# Changing a minibinder against NAD kinase

The target is NAD kinase from Nonomuraea.

Target sequence: MGMVGTVGLVLHPRRDSEEAIKDILRWADGRRVTVLGLPEEVGRIDCSAVAVDADALVERSDLLVSLGGDGTMLRTMRLIAGRRTPVLGVNLGRLGFLAEIDVRDLPATLSAIDSHAYAVEPRMAVRAKLGEEEVTAFNDIALARIPGEGLAAISVTPAGDPFVRYAADAVIVATSTGSTAYSFSAGGPIVSPRVEAVLVVPAAAHSVFNRALVLPADEEVTLEVLPSSGRVAVEVDGAVHAHLCPGDQVSIVAVPGAANVVRVGSTFYERARRKLGVEGSTAAG

Starting binder: MSEELEKLAEAMFKLAEIVEDLAYEVPDGEYYFEVMLNFYKDQFRGSAEHFQETGDEKLFLNYVKYYLTKFIENIREYLERKSQ

The predicted pose of the binder on its target:
Amino acid sequence: MGMVGTVGLVLHPRRDSEEAIKDILRWADGRRVTVLGLPEEVGRIDCSAVAVDADALVERSDLLVSLGGDGTMLRTMRLIAGRRTPVLGVNLGRLGFLAEIDVRDLPATLSAIDSHAYAVEPRMAVRAKLGEEEVTAFNDIALARIPGEGLAAISVTPAGDPFVRYAADAVIVATSTGSTAYSFSAGGPIVSPRVEAVLVVPAAAHSVFNRALVLPADEEVTLEVLPSSGRVAVEVDGAVHAHLCPGDQVSIVAVPGAANVVRVGSTFYERARRKLGVEGSTAAG
Amino acid sequence: MSEELEKLAEAMFKLAEIVEDLAYEVPDGEYYFEVMLNFYKDQFRGSAEHFQETGDEKLFLNYVKYYLTKFIENIREYLERKSQ
Repeated sequence: MGMVGTVGLVLHPRRDSEEAIKDILRWADGRRVTVLGLPEEVGRIDCSAVAVDADALVERSDLLVSLGGDGTMLRTMRLIAGRRTPVLGVNLGRLGFLAEIDVRDLPATLSAIDSHAYAVEPRMAVRAKLGEEEVTAFNDIALARIPGEGLAAISVTPAGDPFVRYAADAVIVATSTGSTAYSFSAGGPIVSPRVEAVLVVPAAAHSVFNRALVLPADEEVTLEVLPSSGRVAVEVDGAVHAHLCPGDQVSIVAVPGAANVVRVGSTFYERARRKLGVEGSTAAG
Repeated sequence: MSEELEKLAEAMFKLAEIVEDLAYEVPDGEYYFEVMLNFYKDQFRGSAEHFQETGDEKLFLNYVKYYLTKFIENIREYLERKSQ
């Protein structure tokens, strides 16, 4: 008997994944594997996947399969965060940094996973406490200026040792995975997902010091909203979650191994080369 | 009043969906544009979600005004580069 008894699906809200789901169901039927999905997602598609709520999906699945793009994969990782259940990113025609596998390879990939012939790549998250609530991000947590209230003026204290003050549109605390997201657009470095590091990247910095920091993943980073700052938004994987006032602080820690991503044939550098379009940049003249 | 802003929030969710779909269709080699689209999609969706949770009308209007303006500016700049 294989390793996988139950496969949970997480679908793109609007992309057609019917053929991929049919391939999964065909694979599963031949192996007596149960296929679960969320009601609002599998209900859109007339299929035999069993609709369950998010708690049941997470608790019952031996494997989560994301059908979509990197956004769908990110949502899948947040859903399973803190559990060992592997997650597989399947694209629907557009290669992603996380949605690595082409739907045409899906049955073979599922069989490899079922026979333990695969590897996982642990992905870190960053976590912050906001009052009584904890927030977790797989790309980044950012303190961003609020329109009309001036710049974000943020003091950064790694490992309890005050280091730098930024005046910027935002200060981004990113994971290695997040190095290709907001941090990337802000001029931060691309970081291999195998590197356990936290990036601190100012977006559109107006301060004298405008360089990013790369910090060990085992250090706590405290961000303080300085008295000279306007209020700031706390953005968690791009979504506004809360607001902080001058004098408020947030401490951010890395969470190693927060999700286990199935690693498939393409390397991170191969995917980055394709998405960035640098393949032609090596051509002579 | 607040009914009008609820409709604006729903329009921002729709806009986020449109922008998300555009980002998905960005060809390989245009990743800077894809990232930019996803950033604004997140701002449009996130500000609308926050408004629905808190009811902060003034903050929501500030986000909409600012991010729509910046989005248009960035689209224009991208298109100008492509026309060269």

Every structure here, and every verdict on whether a change strengthens, weakens or maintains binding, is computed rather than measured.

## Round 1: Glu17Asn, His50Trp, Gln52Leu

If we make Glu17Asn, His50Trp and Gln52Leu in the starting binder, do we lose affinity?

Prediction: No, we gain it.

On the binder's first helix, Glu17 only rests against target Arg14, whereas Asn17 also hydrogen-bonds to it. On the second, Trp50 keeps histidine's contacts with target Val240 and His243, and its larger ring reaches His241. Position 52 makes no lasting contact either way. No single change can take the credit, and all three pass into the reference, our best design so far.

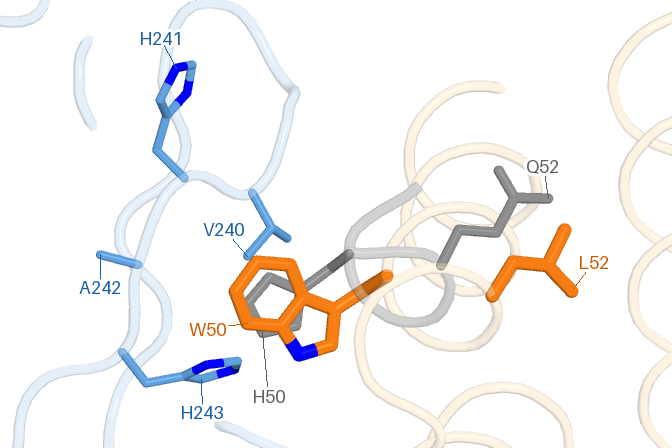
His50Trp and Gln52Leu with target Val240, His241 and His243, showing old side chains in gray, new ones in orange and target residues in blue. Dashes in these pictures mark polar contacts in a single prediction; the text goes by what most predictions agree on, which may be fewer bonds.

## Round 2: Leu59Glu, Tyr63Arg

True or false: Leu59Glu with Tyr63Arg, on the third helix, would boost affinity.

Prediction: True, affinity goes up.

Leu59 hardly reaches the target. Glu59 lies against target Ile146, hydrogen-bonds to His243 and forms a salt bridge with Arg231. Binder Arg63 meets target Pro147, as the tyrosine does. An acid finding polar partners plausibly explains the gain, though it is not tested alone. Both changes join the reference.

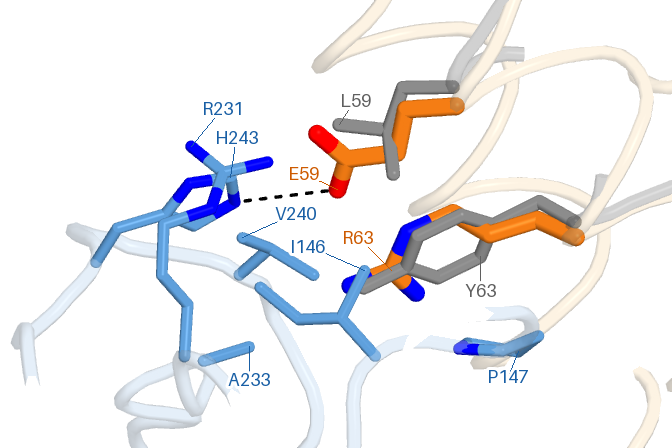
Leu59Glu and Tyr63Arg with target Ile146, Pro147, Arg231 and His243.

## Round 3: Glu6Ile, Tyr24Asp, Phe33Tyr

Would you call Glu6Ile, Tyr24Asp and Phe33Tyr a gain or a loss for binding?

Prediction: Seemingly neither; a wash.

On the first helix, Tyr24 touches target Arg15, Leu92 and Arg94 and hydrogen-bonds to the Leu92 backbone. The short Asp24 exchanges all this for a hydrogen bond to target His12, suggesting the ring is dispensable. Binder positions 6 and 33 stay out of steady contact. The reference stands.

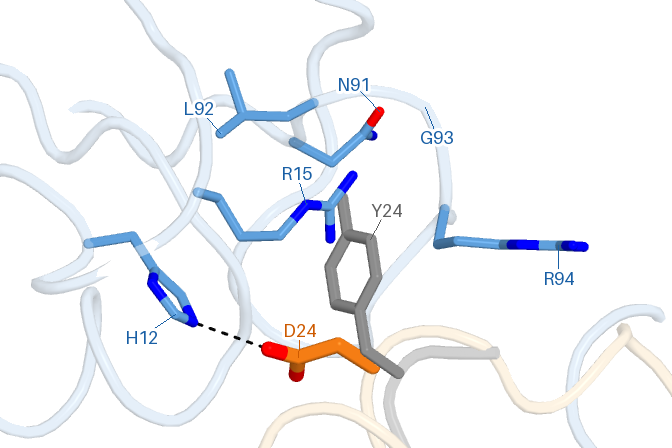
Tyr24Asp with target His12, Arg15, Leu92 and Arg94.

## Round 4: Tyr31Lys, Tyr32Trp

If we make Tyr31Lys and Tyr32Trp on the second helix, does affinity suffer?

Prediction: Yes, it falls.

Tyr31 nestles among target Phe97, Thr180, Phe184, Lys275 and Leu276. Lys31 keeps these neighbours but loses the hydrogen bonds to the Thr180 and Lys275 backbones. Binder Trp32 retains contact with target Phe184 and Ser185, while binder Glu34 now sits near the like-charged target Asp70. Putting a charge in a largely oily pocket is a likely cost, although the bulkier tryptophan may contribute. We keep neither.

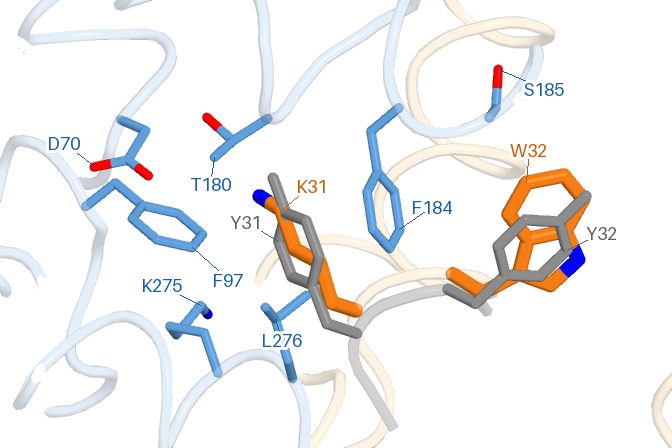
Tyr31Lys and Tyr32Trp with target Asp70, Phe97, Phe184, Ser185 and Leu276.

## Round 5: Tyr24Glu, Gly46Ser

True or false: Tyr24Glu with Gly46Ser would tighten binding.

Prediction: True, binding strengthens.

Glu24 gives up the tyrosine's contacts and hydrogen-bonds to target His12, as aspartate does. One carbon longer, it also lies against His12 and forms a salt bridge with target Arg15. On the second helix, where Gly46 has no stable partner, Ser46 touches target Ala239 and hydrogen-bonds to the Val240 backbone. Either change could drive the gain, and both enter the reference.

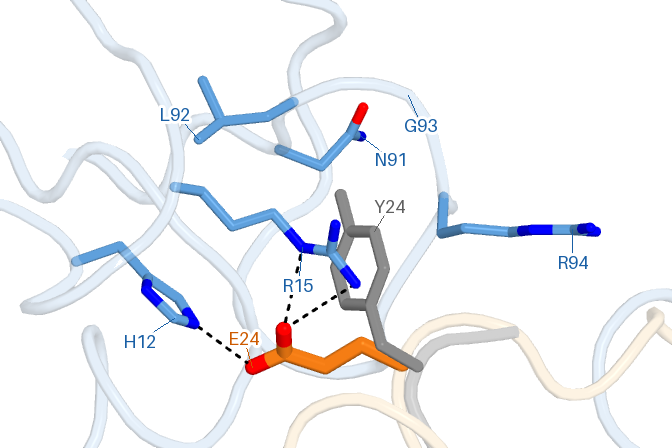
Tyr24Glu with target His12, Arg15, Leu92 and Arg94.

## Round 6: Asp21Glu, Tyr31His, Arg63Glu

In your view, do Asp21Glu, Tyr31His and Arg63Glu add up to a gain or a loss?

Prediction: Seemingly a loss.

Glu21 preserves the salt bridge to target Arg14 but drops a backbone hydrogen bond to Arg15. Binder His31 stays in the pocket, with less contact against target Thr180. Binder Glu63 still meets target Pro147, though neighbouring binder Asn62 lets go of it. A more polar ring may suit the pocket poorly, but the three effects cannot be separated. The reference is unchanged.

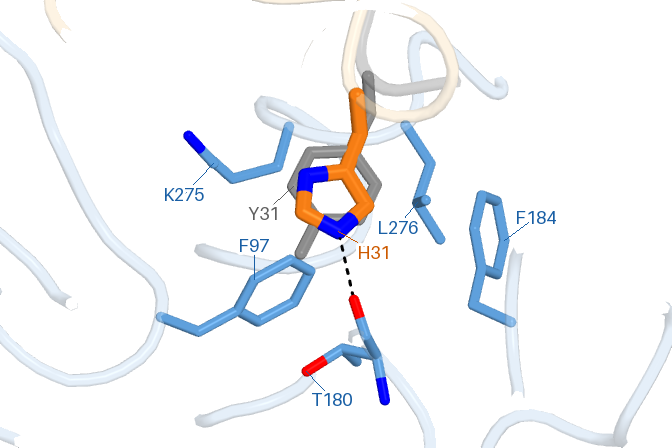
Tyr31His with target Phe97, Thr180, Phe184, Lys275 and Leu276.

## Round 7: Phe39Tyr, Gln43Lys

Do we lose affinity by making Phe39Tyr and Gln43Lys on the second helix?

Prediction: No, affinity is kept.

Either ring at position 39 leans on target Tyr182. Lys43 replaces glutamine's hydrogen bond to target Glu235 with a salt bridge, while binder Ser46 loses its bond to target Val240 and binder Tyr66 gains one to target Arg145. These shifts may cancel. Neither change is carried forward.

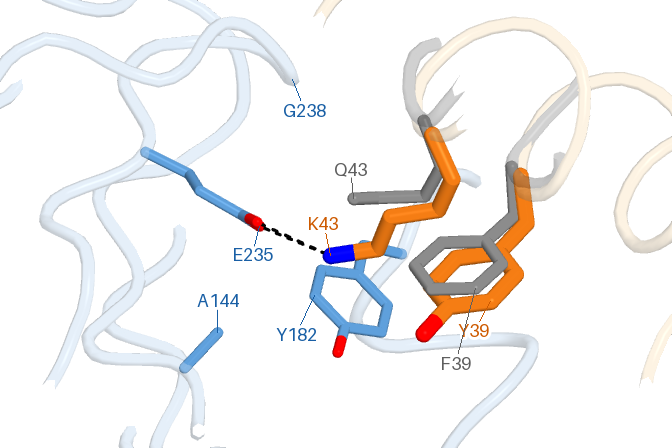
Phe39Tyr and Gln43Lys with target Tyr182 and Glu235.

## Round 8: Asn17Glu, Asp42Asn

True or false: Asn17Glu with Asp42Asn would raise affinity.

Prediction: False; affinity stays level.

Restoring Glu17 removes the hydrogen bond to target Arg14, hinting that this bond matters little in round 1. On the second helix, position 42 touches target Gly238 whether acid or amide. The reference holds.

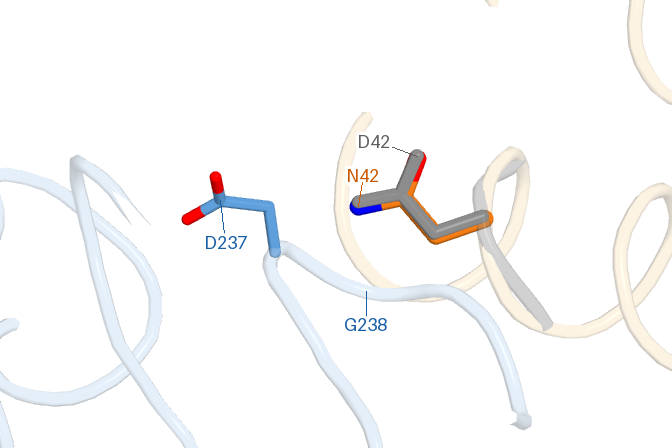
Asp42Asn with target Asp237 and Gly238.

## Round 9: Tyr31Met, Trp50Phe

Would you say Tyr31Met with Trp50Phe helps or hurts binding?

Prediction: Apparently neither.

Met31 reaches the same pocket residues as tyrosine, swapping the hydrogen bond to target Thr180 for a backbone one with Lys275. Binder Phe50 holds target Val240 and His243 but releases His241 and Ala242. Hydrophobic bulk seems sufficient at both sites. We stay with the reference.

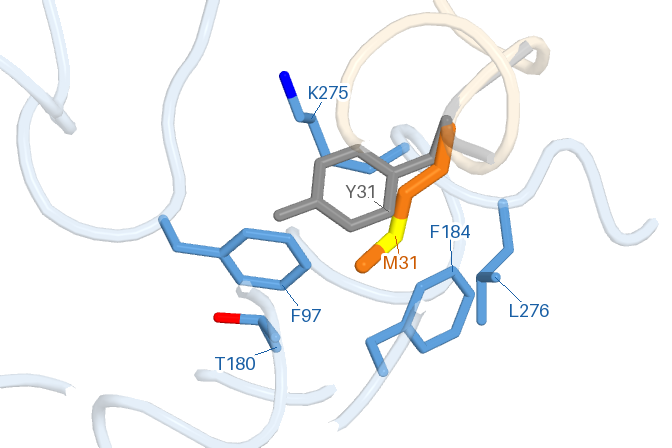
Tyr31Met with target Phe97, Thr180, Phe184, Lys275 and Leu276.

## Round 10: Tyr31Phe, Phe39Tyr

If we make Tyr31Phe and Phe39Tyr, does binding weaken?

Prediction: No, it holds steady.

Phe31 fills the pocket but lacks the hydroxyl that bonds to target Thr180, while binder Tyr39 adds a hydrogen bond to target Tyr182. The two may offset each other, or both may matter little. Neither is adopted.

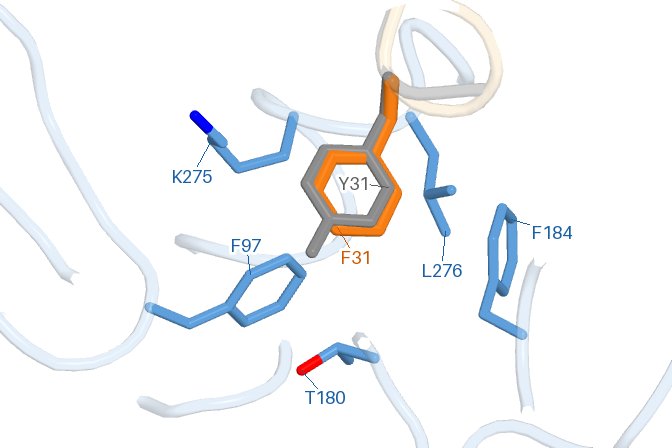
Tyr31Phe with target Phe97, Thr180, Phe184, Lys275 and Leu276.

## Round 11: Glu20Tyr, Glu25Tyr, Asn62Tyr

True or false: Glu20Tyr, Glu25Tyr and Asn62Tyr would improve affinity.

Prediction: False; affinity drops sharply.

On the first helix, Glu20 and Glu25 form salt bridges with target Arg14 and Arg15, respectively. Both bridges vanish: Tyr20 rests on target His12, and Tyr25 only grazes target Arg94. Binder Tyr62, like asparagine, contacts target Pro147. Removing two acids facing an arginine-rich loop probably does the damage. All three changes are discarded.

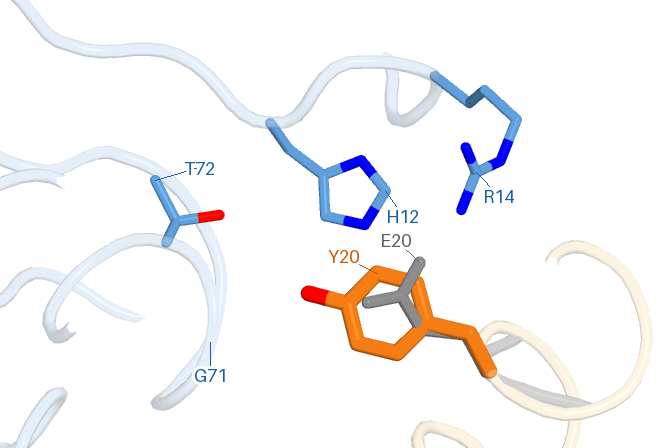
Glu20Tyr with target His12 and Arg14.

## Round 12: Glu30Asp, Tyr31Phe, Asp42Asn

Gain or loss: what do you expect from Glu30Asp, Tyr31Phe and Asp42Asn?

Prediction: Seemingly a wash.

Binder loop position 30 still only brushes target Lys275, and position 42 still meets target Gly238. Phe31 again forgoes the bond to target Thr180, now without binder Tyr39 to compensate, so the hydroxyl looks optional. The reference remains.

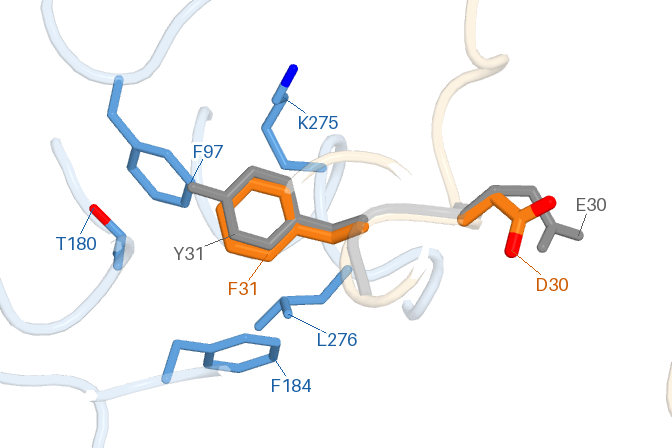
Glu30Asp and Tyr31Phe with target Phe97, Thr180, Phe184 and Lys275.

## Round 13: Glu25Ala, Tyr31Leu

Do Glu25Ala and Tyr31Leu cost us affinity?

Prediction: No, it stays about the same.

Leu31 loses target Thr180 but keeps the rest of the pocket and gains a backbone bond with Lys275. Binder Ala25 surrenders the salt bridge to target Arg15. That bridge thus seems expendable, shifting suspicion in round 11 toward the loss of binder Glu20, the added bulk or their combination. We retain the reference.

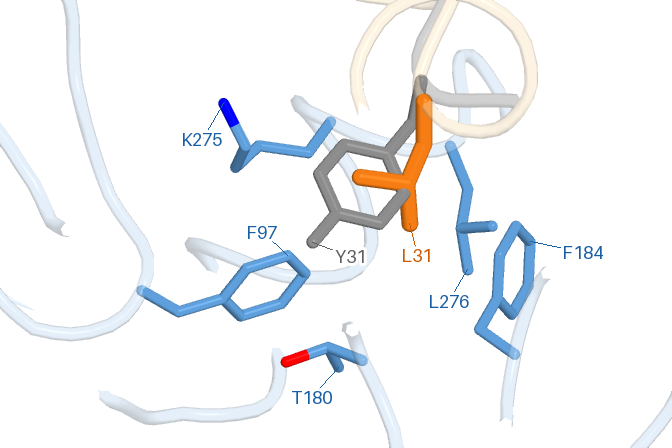
Tyr31Leu with target Phe97, Thr180, Phe184, Lys275 and Leu276.

## Round 14: Tyr31Leu, Ile75Val

True or false: Tyr31Leu with Ile75Val would strengthen binding.

Prediction: False; binding stays level.

Leu31 again trades target Thr180 for the Lys275 backbone bond, and position 75, on the binder's third helix, has no lasting target contact before or after. The pocket evidently accepts a nonaromatic side chain. Neither change is kept.

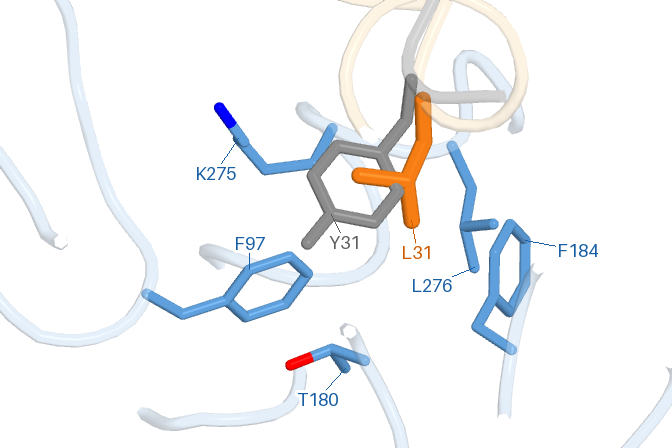
Tyr31Leu among target Phe97, Thr180, Phe184, Lys275 and Leu276.

## What does this target want?

The best design is the reference from round 5, predicted to bind far better than the start, with a confidently modelled interface. It carries Glu17Asn, Tyr24Glu, Gly46Ser, His50Trp, Gln52Leu, Leu59Glu and Tyr63Arg.

Final binder: MSEELEKLAEAMFKLANIVEDLAEEVPDGEYYFEVMLNFYKDQFRSSAEWFLETGDEKEFLNRVKYYLTKFIENIREYLERKSQ

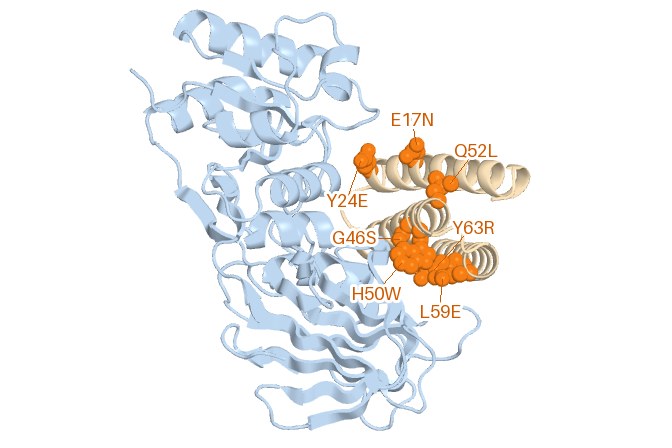
The final complex, with the target pale blue, the binder pale orange and side chains that differ from the start as orange spheres.

The predictions favor an acidic first helix, with Glu20, Asp21 and Glu24 facing target His12, Arg14 and Arg15. At binder position 31 they favor a hydrophobic side chain against target Phe97, Phe184 and Leu276: tyrosine, phenylalanine, methionine or leucine. Along target residues 239 to 243, they favor a binder with Ser46, a large aromatic at 50 and Glu59, though each arrives alongside other changes.

They argue against lysine or histidine at binder position 31 and against replacing the acids at 20 and 25 with tyrosines, again on the evidence of combined changes. Matching each patch's charge and oiliness appears to matter more than adding any one hydrogen bond.